# Notebook: a nanobody against a DUF1048 domain-containing protein

Target, a DUF1048 domain-containing protein from Lactobacillaceae: MTDIKNSIHNMLADKKRYKQFLKDTQALPVPYAETVNALTKYIWNFAGSGAAMEVLEEVLHIFQESSVENVSVRQIVGEDPVEFAENIMAQYPEQLWLIKYRNRLRQKVAEAEKL

Starting design, a nanobody numbered sequentially along its chain: QVQLQESGGGLVQAGGSLRLSCAVSGSDADDYDMDWYRQAPGKQRELVASLLEFGYTLYADSVKGRFTITRDNAKNTVYLQMNSLKPEDTAVYYCHAERQFGSDLLSSDQYWGQGTQVTVSS

This is the structural model for those sequences.
């Protein structure tokens, strides 16, 4: 009984969290908002059965601070926006299935090398 | 005006599968957060699956790994694939749409379908 009610509350909270993220993204100046939208679409491809909200919120936070300080989009993401996104995603390996399994491969090969 | 029409419900044995459809008319489904709710007899309506902007999906814990929400933009239709069905999944299932934020800056619009019955026998 308690698990069912907690599950319903968690899903509504997760939906509200994501919608707030989208709302805050739209409040950014256009070049920043469009960049966050592109990063969101990219990062979502790596979300497994769970939400990637911590990654997305970190991206948003970086852009919120940078836009106030007039740091350009190019200065934030550097030469390769894919590398920018993946550096952030690497900090959250348990939430992103591709990063999780890349790290697992590295670990398994390292263990095998010791045999 | 936006209209939602569910179909695909029915009677199925436990462990079976059904796919619900929600045909959207009057607007593009891609402009809306699309949800599936269900309501069992004597219980409150509960959210079971959501498809939000940029393809972000959410599921109730009770259905994670068994249910999948998708959209076919060419058919303007949202689906709920329900696998490994349990008697506890017996309910009327409702399609729900809520307008996403956009450049229009208007208040949110919400629309409900009439519902489709899913009955899972043991």
């Amino acid at each position: 009984m308690t698990d069912i009610k907690n599950s319903i509350h968690n899903m509504l909270a997760d939906k509200k969290r994501y919608k707030q993220f989208l709302k805050d993204t739209q409040a950014l100046p256009v070049p920043y908002a469009e960049t966050v939208n592109a990063l969101t679409k990219y990062i979502w491809n790596f979300a497994g059965s769970g939400a990637a909200m911590e990654v997305l919120e970190e991206v948003l936070h970086i852009f919120q601070e940078s836009s106030v300080e007039n740091v350009s989009v190019r200065q934030i993401v550097g030469e390769d926006p894919v590398e920018f996104a993946e550096n952030i995603m690497a900090q959250y390996p348990e939430q992103l299935w591709l990063i999780k399994y890349r790290n697992r491969l590295r670990q398994k090969v390292a263990e095998a090398e010791k045999l | 005006q936006v209209q939602l029409q569910e179909s695909g419900g029915g009677l199925v044995q436990a462990g079976g599968s059904l796919r619900l459809s929600c045909a959207v008319s009057g607007s593009d489904a891609d402009d809306y957060d699309m949800d599936w709710y269900r309501q069992a007899p004597g219980k409150q309506r509960e959210l079971v699956a959501s498809l939000l902007e940029f393809g972000y999906t959410l599921y109730a814990d009770s259905v994670k790994g068994r249910f999948t929400i998708t959209r076919d933009n060419a058919k303007n239709t949202v689906y709920l694939q329900m696998n490994s069905l349990k008697p506890e999944d017996t309910a009327v299932y409702y399609c729900h749409a809520e307008r996403q934020f956009g450049s229009d800056l208007l208040s949110s619009d919400q629309y409900w379908g009439q519902g489709t019955q899913v009955t899972v026998s043991s």

The structures and binding effects described here were all computed from structure-based predictions; none was measured in a laboratory.

## CDR2, positions 50 to 56

Trial 1 made the mutation Ser50 to Ala in CDR2. The serine had only slight contact with the target's Met11 and Lys15. The change was predicted to be tolerated, with binding about level, and the working design stayed as it was. Ala50 kept a light touch on Met11, while the binder's Asp61 lost its packing against the target's Ser7. Losing one small hydroxyl at a lightly used position probably matters little.

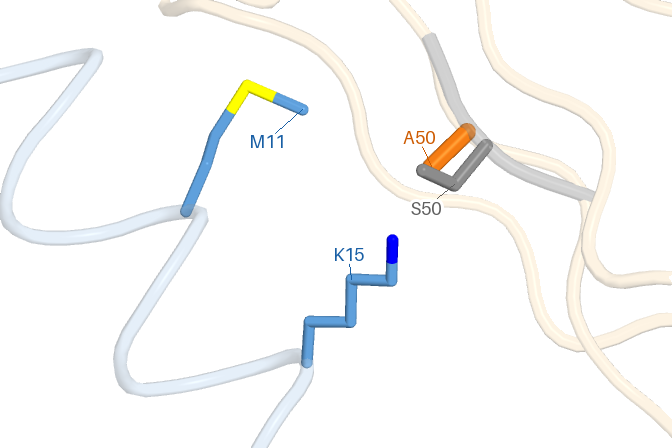
Ser50 to Ala in close-up, with the old side chain in gray, the new one in orange and the target's Met11 and Lys15 in blue. Throughout, dashed lines are the polar contacts of just the one model drawn; the text follows the consensus of the predictions, so the two can differ.

Trial 2 tested the mutation Leu52 to Ile. In the working design, Leu52 packed against the target's Lys15 and Tyr18. Isoleucine was predicted to be severely damaging, and leucine was kept. The variant's interface could not be modelled with confidence, so no new contacts can be read. Both residues are greasy and equal in size, so the difference may lie in how the side chain branches.

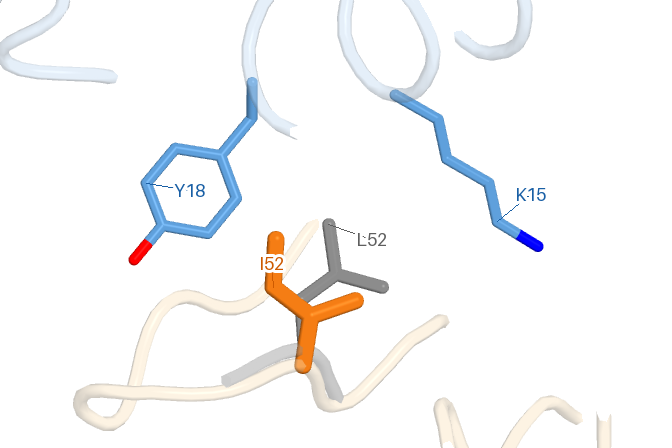
Leu52 to Ile, with the variant laid onto the earlier design's pose, beside the target's Lys15 and Tyr18.

Trial 3 turned to the mutation Phe54 to Val. Phe54 reached three target residues, Leu22, Asn37 and Thr40. Its replacement was predicted to be strongly damaging, so the phenylalanine remained. No dependable position emerged for Val54. A likely reason is that valine is too small to fill the space the aromatic ring had occupied.

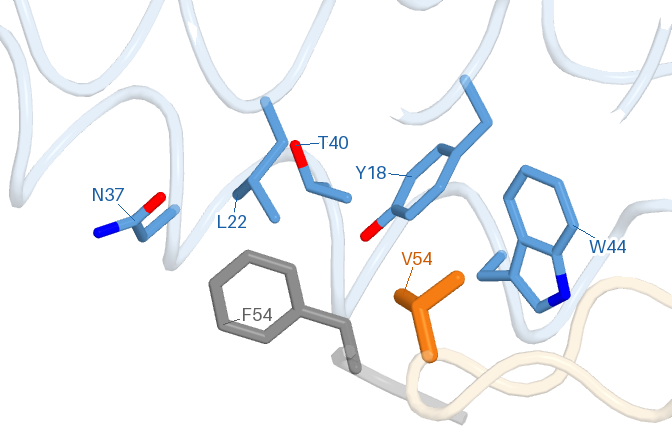
Phe54 to Val, shown with the target's Tyr18, Leu22, Asn37, Thr40 and Trp44.

Trial 4 brought the mutation Tyr56 to Asp. The tyrosine lay against two aromatic residues of the target, Tyr18 and Trp44. By prediction the aspartate was highly damaging, and the working design went forward unchanged. The model gave no trustworthy placement for it. A small, charged side chain is probably a poor partner for two aromatic rings.

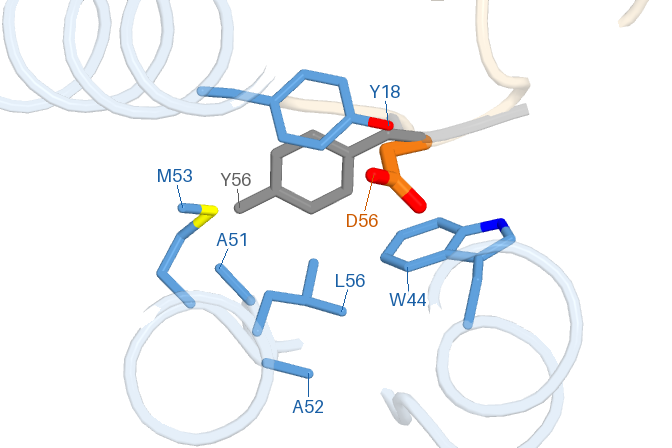
Tyr56 to Asp, with the variant laid onto the earlier design's pose, near the target's Tyr18, Trp44, Ala51, Ala52, Met53 and Leu56.

Trial 5 went back to position 54 with the mutation Phe54 to Ala, again replacing the ring that packed on Leu22, Asn37 and Thr40. A large loss was predicted: the mutation was damaging, and Phe54 was retained. The variant's contacts could not be assigned reliably. Alanine leaves even less side chain than valine, which fits the idea that bulk is needed here.

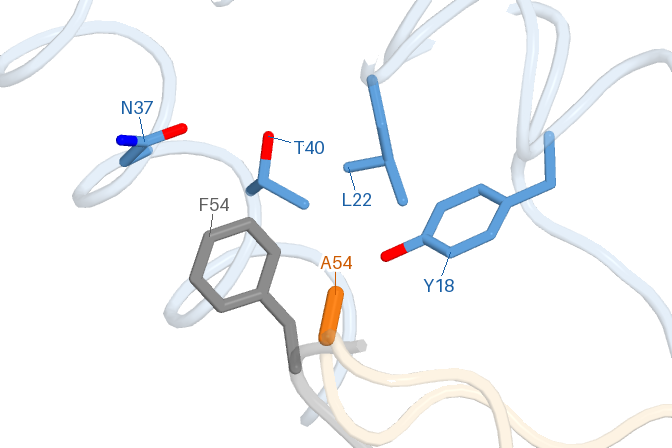
Phe54 to Ala, with the variant laid onto the earlier design's pose, and the target's Tyr18, Leu22, Asn37 and Thr40.

Trial 6 kept to the same residue and made the mutation Phe54 to Asn, offering a polar side chain to Leu22, Asn37 and Thr40. This too was predicted to be very damaging, and it was not carried forward. The modelled pose was again too uncertain to interpret. Although two of the three target neighbors are polar, asparagine's polarity apparently did not make up for the lost aromatic bulk.

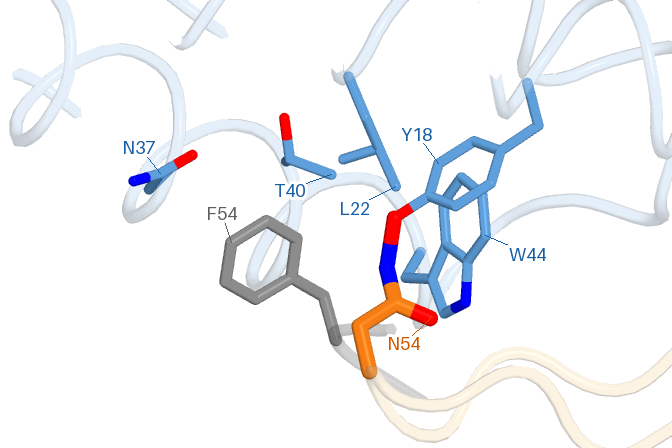
Phe54 to Asn, drawn with the target's Tyr18, Leu22, Asn37, Thr40 and Trp44.

Trial 7 introduced the mutation Gly55 to Thr. Gly55 sat between two heavily used residues and had only a faint contact with the target's Trp44. The threonine was predicted to be damaging, a clear loss though not among the largest, and glycine stayed. No firm contacts could be assigned to it. Glycine has no side chain, so the added bulk may have crowded this stretch of the loop.

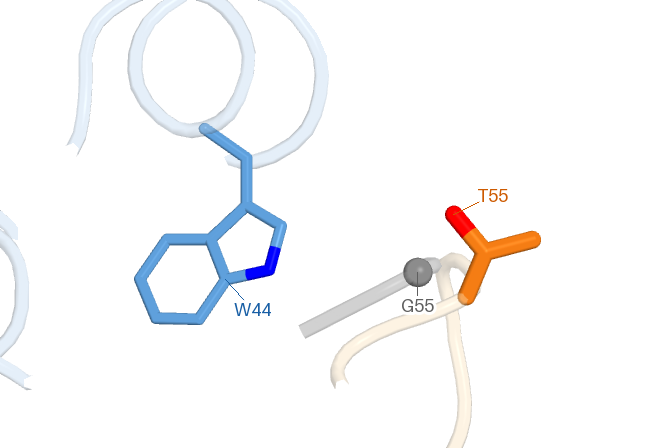
Gly55 to Thr, next to the target's Trp44.

Trial 8 placed a flexible, greasy side chain at position 56 with the mutation Tyr56 to Met, where tyrosine had packed on the target's Tyr18 and Trp44. Methionine was predicted to be damaging, by a clear margin, and Tyr56 was kept. The model did not settle on a reliable arrangement. Greasiness and length without a ring seem not to be enough.

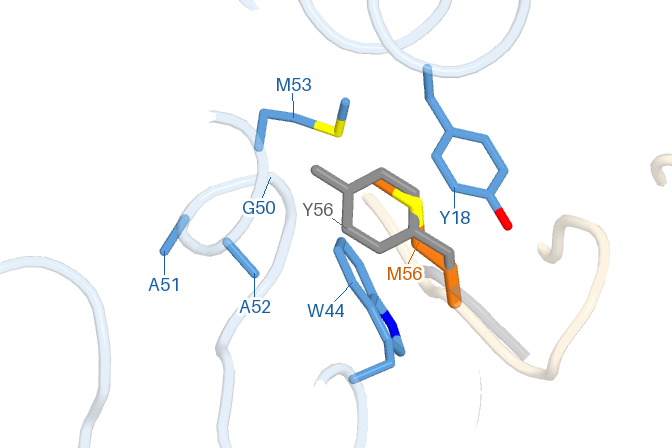
Tyr56 to Met, with the target's Tyr18, Trp44, Gly50, Ala51, Ala52 and Met53.

Trial 9 made the mutation Tyr56 to Leu, removing the same contacts with Tyr18 and Trp44. The prediction was once more a clearly damaging change, and the working design did not move. Leu56 had no well-supported pose. Like methionine, leucine is greasy but not aromatic, so the same inference applies.

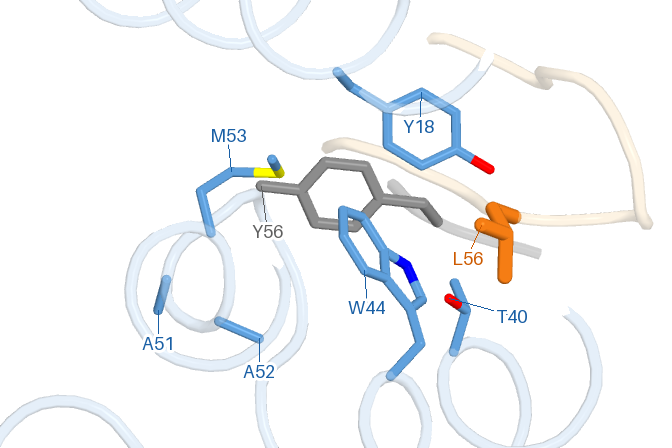
Tyr56 to Leu, with the target's Tyr18, Thr40, Trp44, Ala51, Ala52 and Met53.

Trial 10 enlarged the side chain at position 52 with the mutation Leu52 to Phe. The leucine's partners were the target's Lys15 and Tyr18. Phenylalanine was predicted to be damaging, with a plain loss, and Leu52 remained. Its contacts could not be modelled confidently. The ring may be too bulky for a site that leucine fits.

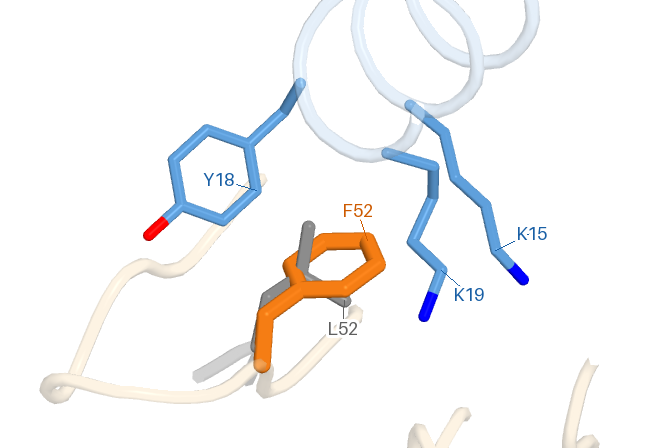
Leu52 to Phe, beside the target's Lys15, Tyr18 and Lys19.

## CDR2, positions 56 and 58

Trial 11 made the mutation Leu58 to Asn. Leu58 had packed against the target's Met11, Asp14 and Lys15. The asparagine was predicted to be greatly advantageous, and it was carried into the working design. Asn58 still packed on Met11 and gained hydrogen bonds to Asp14 and Ser49. Elsewhere, the binder's Glu53 lost its packing on Leu22, and Asp61 lost a backbone hydrogen bond to Ser7. A polar side chain probably suits Asp14 and Ser49 better than a greasy one.

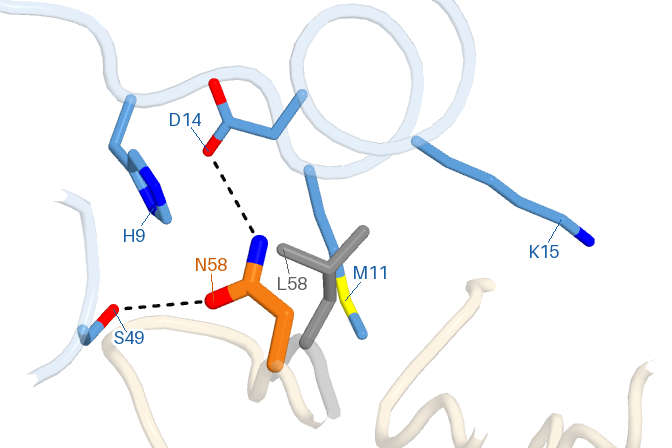
Leu58 to Asn, with the target's His9, Met11, Asp14, Lys15 and Ser49.

Trial 12 tried the mutation Tyr56 to Ile in the design now carrying Asn58. Tyr56 still packed on the target's Tyr18 and Trp44. A heavy loss was predicted, which made isoleucine damaging, and the tyrosine was kept. No reliable contacts were available for the variant. Isoleucine, too, lacks an aromatic ring to set against Tyr18 and Trp44.

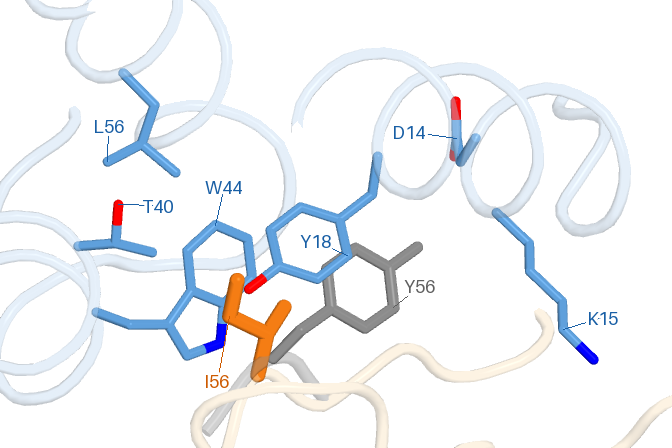
Tyr56 to Ile, with the variant laid onto the earlier design's pose, and the target's Asp14, Lys15, Tyr18, Thr40, Trp44 and Leu56.

Trial 13 tested the mutation Asn58 to Tyr. Asn58 was packing on Met11 and hydrogen bonding to Asp14 and Ser49. Tyrosine was predicted to be severely damaging, so Asn58 stayed. The model could not place the new side chain securely. Tyrosine can also form hydrogen bonds, so its much greater size is the likelier problem.

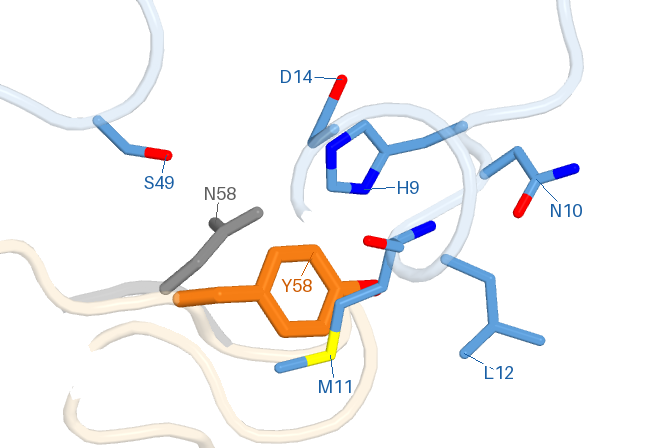
Asn58 to Tyr, with the variant laid onto the earlier design's pose, near the target's His9, Asn10, Met11, Leu12, Asp14 and Ser49.

## CDR1, CDR3 and CDR2 position 52

Trial 14 moved to CDR1 with the mutation Asp35 to Ser. Asp35 formed a salt bridge with the target's Lys15. Its replacement was predicted to be highly damaging, and the aspartate was retained. The variant gave no dependable interface. Serine carries no charge, so the salt bridge could not be kept, which probably accounts for at least part of the loss.

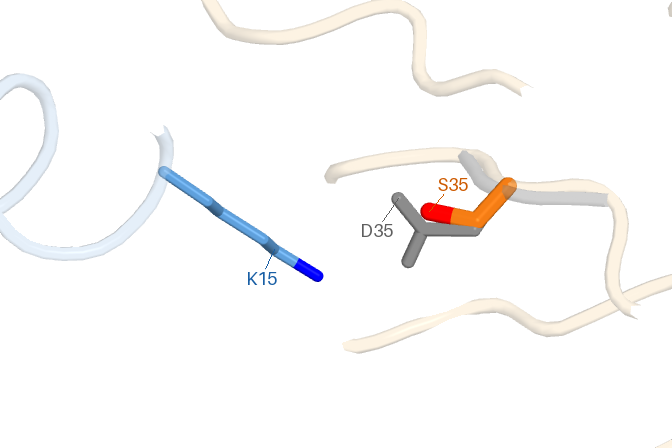
Asp35 to Ser, with the variant laid onto the earlier design's pose, beside the target's Lys15.

Trial 15 made the mutation Phe101 to Val in CDR3. In the starting design Phe101 had packed on the target's Lys23 and Gln26, but in the working design it had no steady contact. Valine was predicted to be advantageous, a clear gain, and joined Asn58 in the working design. Val101 made no steady contact either, though the binder's Tyr59 now packed on Ser49. These contacts do not explain how a change at position 101 produced the gain.

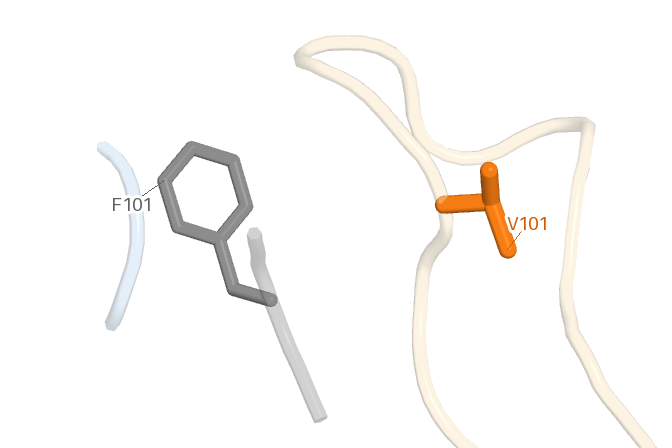
Phe101 to Val, with the old binder laid onto the new pose and no target residue close enough to be drawn.

Trial 16 made the mutation Asp28 to Ser in CDR1, at a residue without a steady target contact. The change was predicted to be tolerated, leaving binding much the same, and Asp28 was kept. Ser28 made no steady contact either. Removing a charge this far from the target would be expected to have little direct effect.

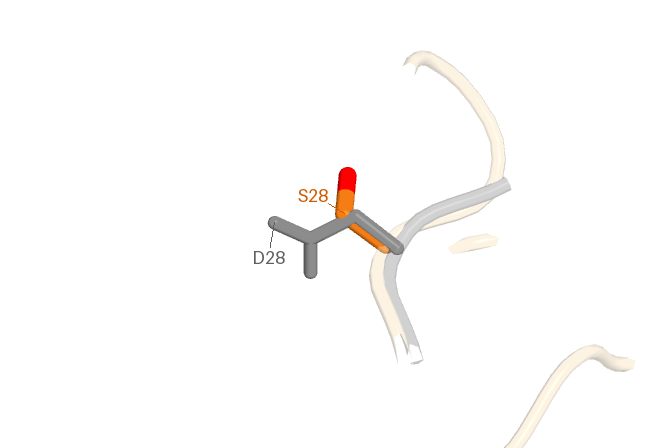
Asp28 to Ser, with no target residue close enough to be drawn.

Trial 17 made the mutation Leu52 to Asp, where leucine packed on Lys15 and Tyr18. The aspartate was predicted to be severely damaging, and Leu52 remained. Its pose was too uncertain to yield contacts. Even with Lys15 nearby, a negative charge apparently could not replace the greasy contact.

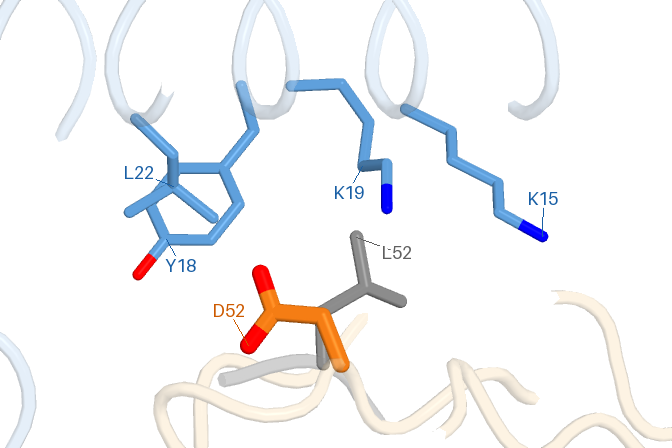
Leu52 to Asp, with the variant laid onto the earlier design's pose, and the target's Lys15, Tyr18, Lys19 and Leu22.

## The final design

The best design carries two mutations, Leu58 to Asn and Phe101 to Val. It is predicted to bind far better than the start, with moderate confidence in its modelled interface.

Final design: QVQLQESGGGLVQAGGSLRLSCAVSGSDADDYDMDWYRQAPGKQRELVASLLEFGYTNYADSVKGRFTITRDNAKNTVYLQMNSLKPEDTAVYYCHAERQVGSDLLSSDQYWGQGTQVTVSS

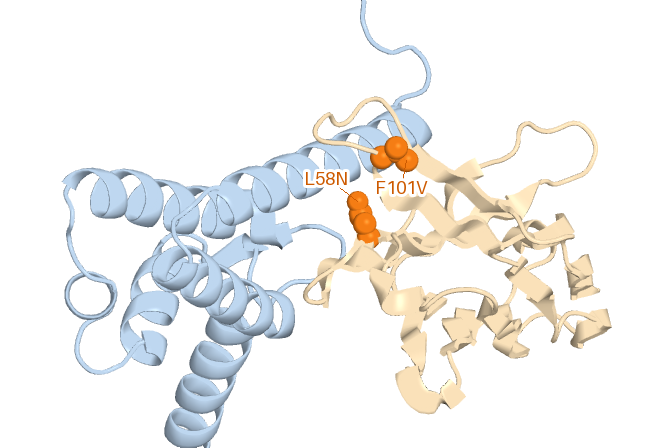
The whole final complex, with the target in pale blue, the binder in pale orange and the side chains that differ from the start as orange spheres.

## What this target wants from a binder

The predictions favor a CDR2 with a distinct side chain at each main position. Position 54 calls for phenylalanine against Leu22, Asn37 and Thr40; valine, alanine and asparagine all fell well short. Position 56 calls for tyrosine against Tyr18 and Trp44, since no non-aromatic substitute held up, greasy or charged. Leucine suits position 52, where a branched, a larger and a charged replacement all lost. Gly55 is best left alone, on the evidence of one trial.

Position 58 favors a compact polar residue. Asparagine, modelled with hydrogen bonds to Asp14 and Ser49, outranked both leucine and tyrosine.

The target's lysines favor acidic partners. Asp35 pairs with Lys15, and losing its charge was costly. Asp33, with Lys15 and Lys19, and Glu98, with Lys15, form similar modelled salt bridges, but neither was tested by mutation.

Valine at position 101 is favored over phenylalanine, for reasons the contacts leave open. Positions 28 and 50 each accepted the one small replacement tried, so they look more forgiving. The main things to avoid are shrinking the aromatic residues at 54 and 56, altering Leu52, putting bulk at 58 and removing the acid at 35.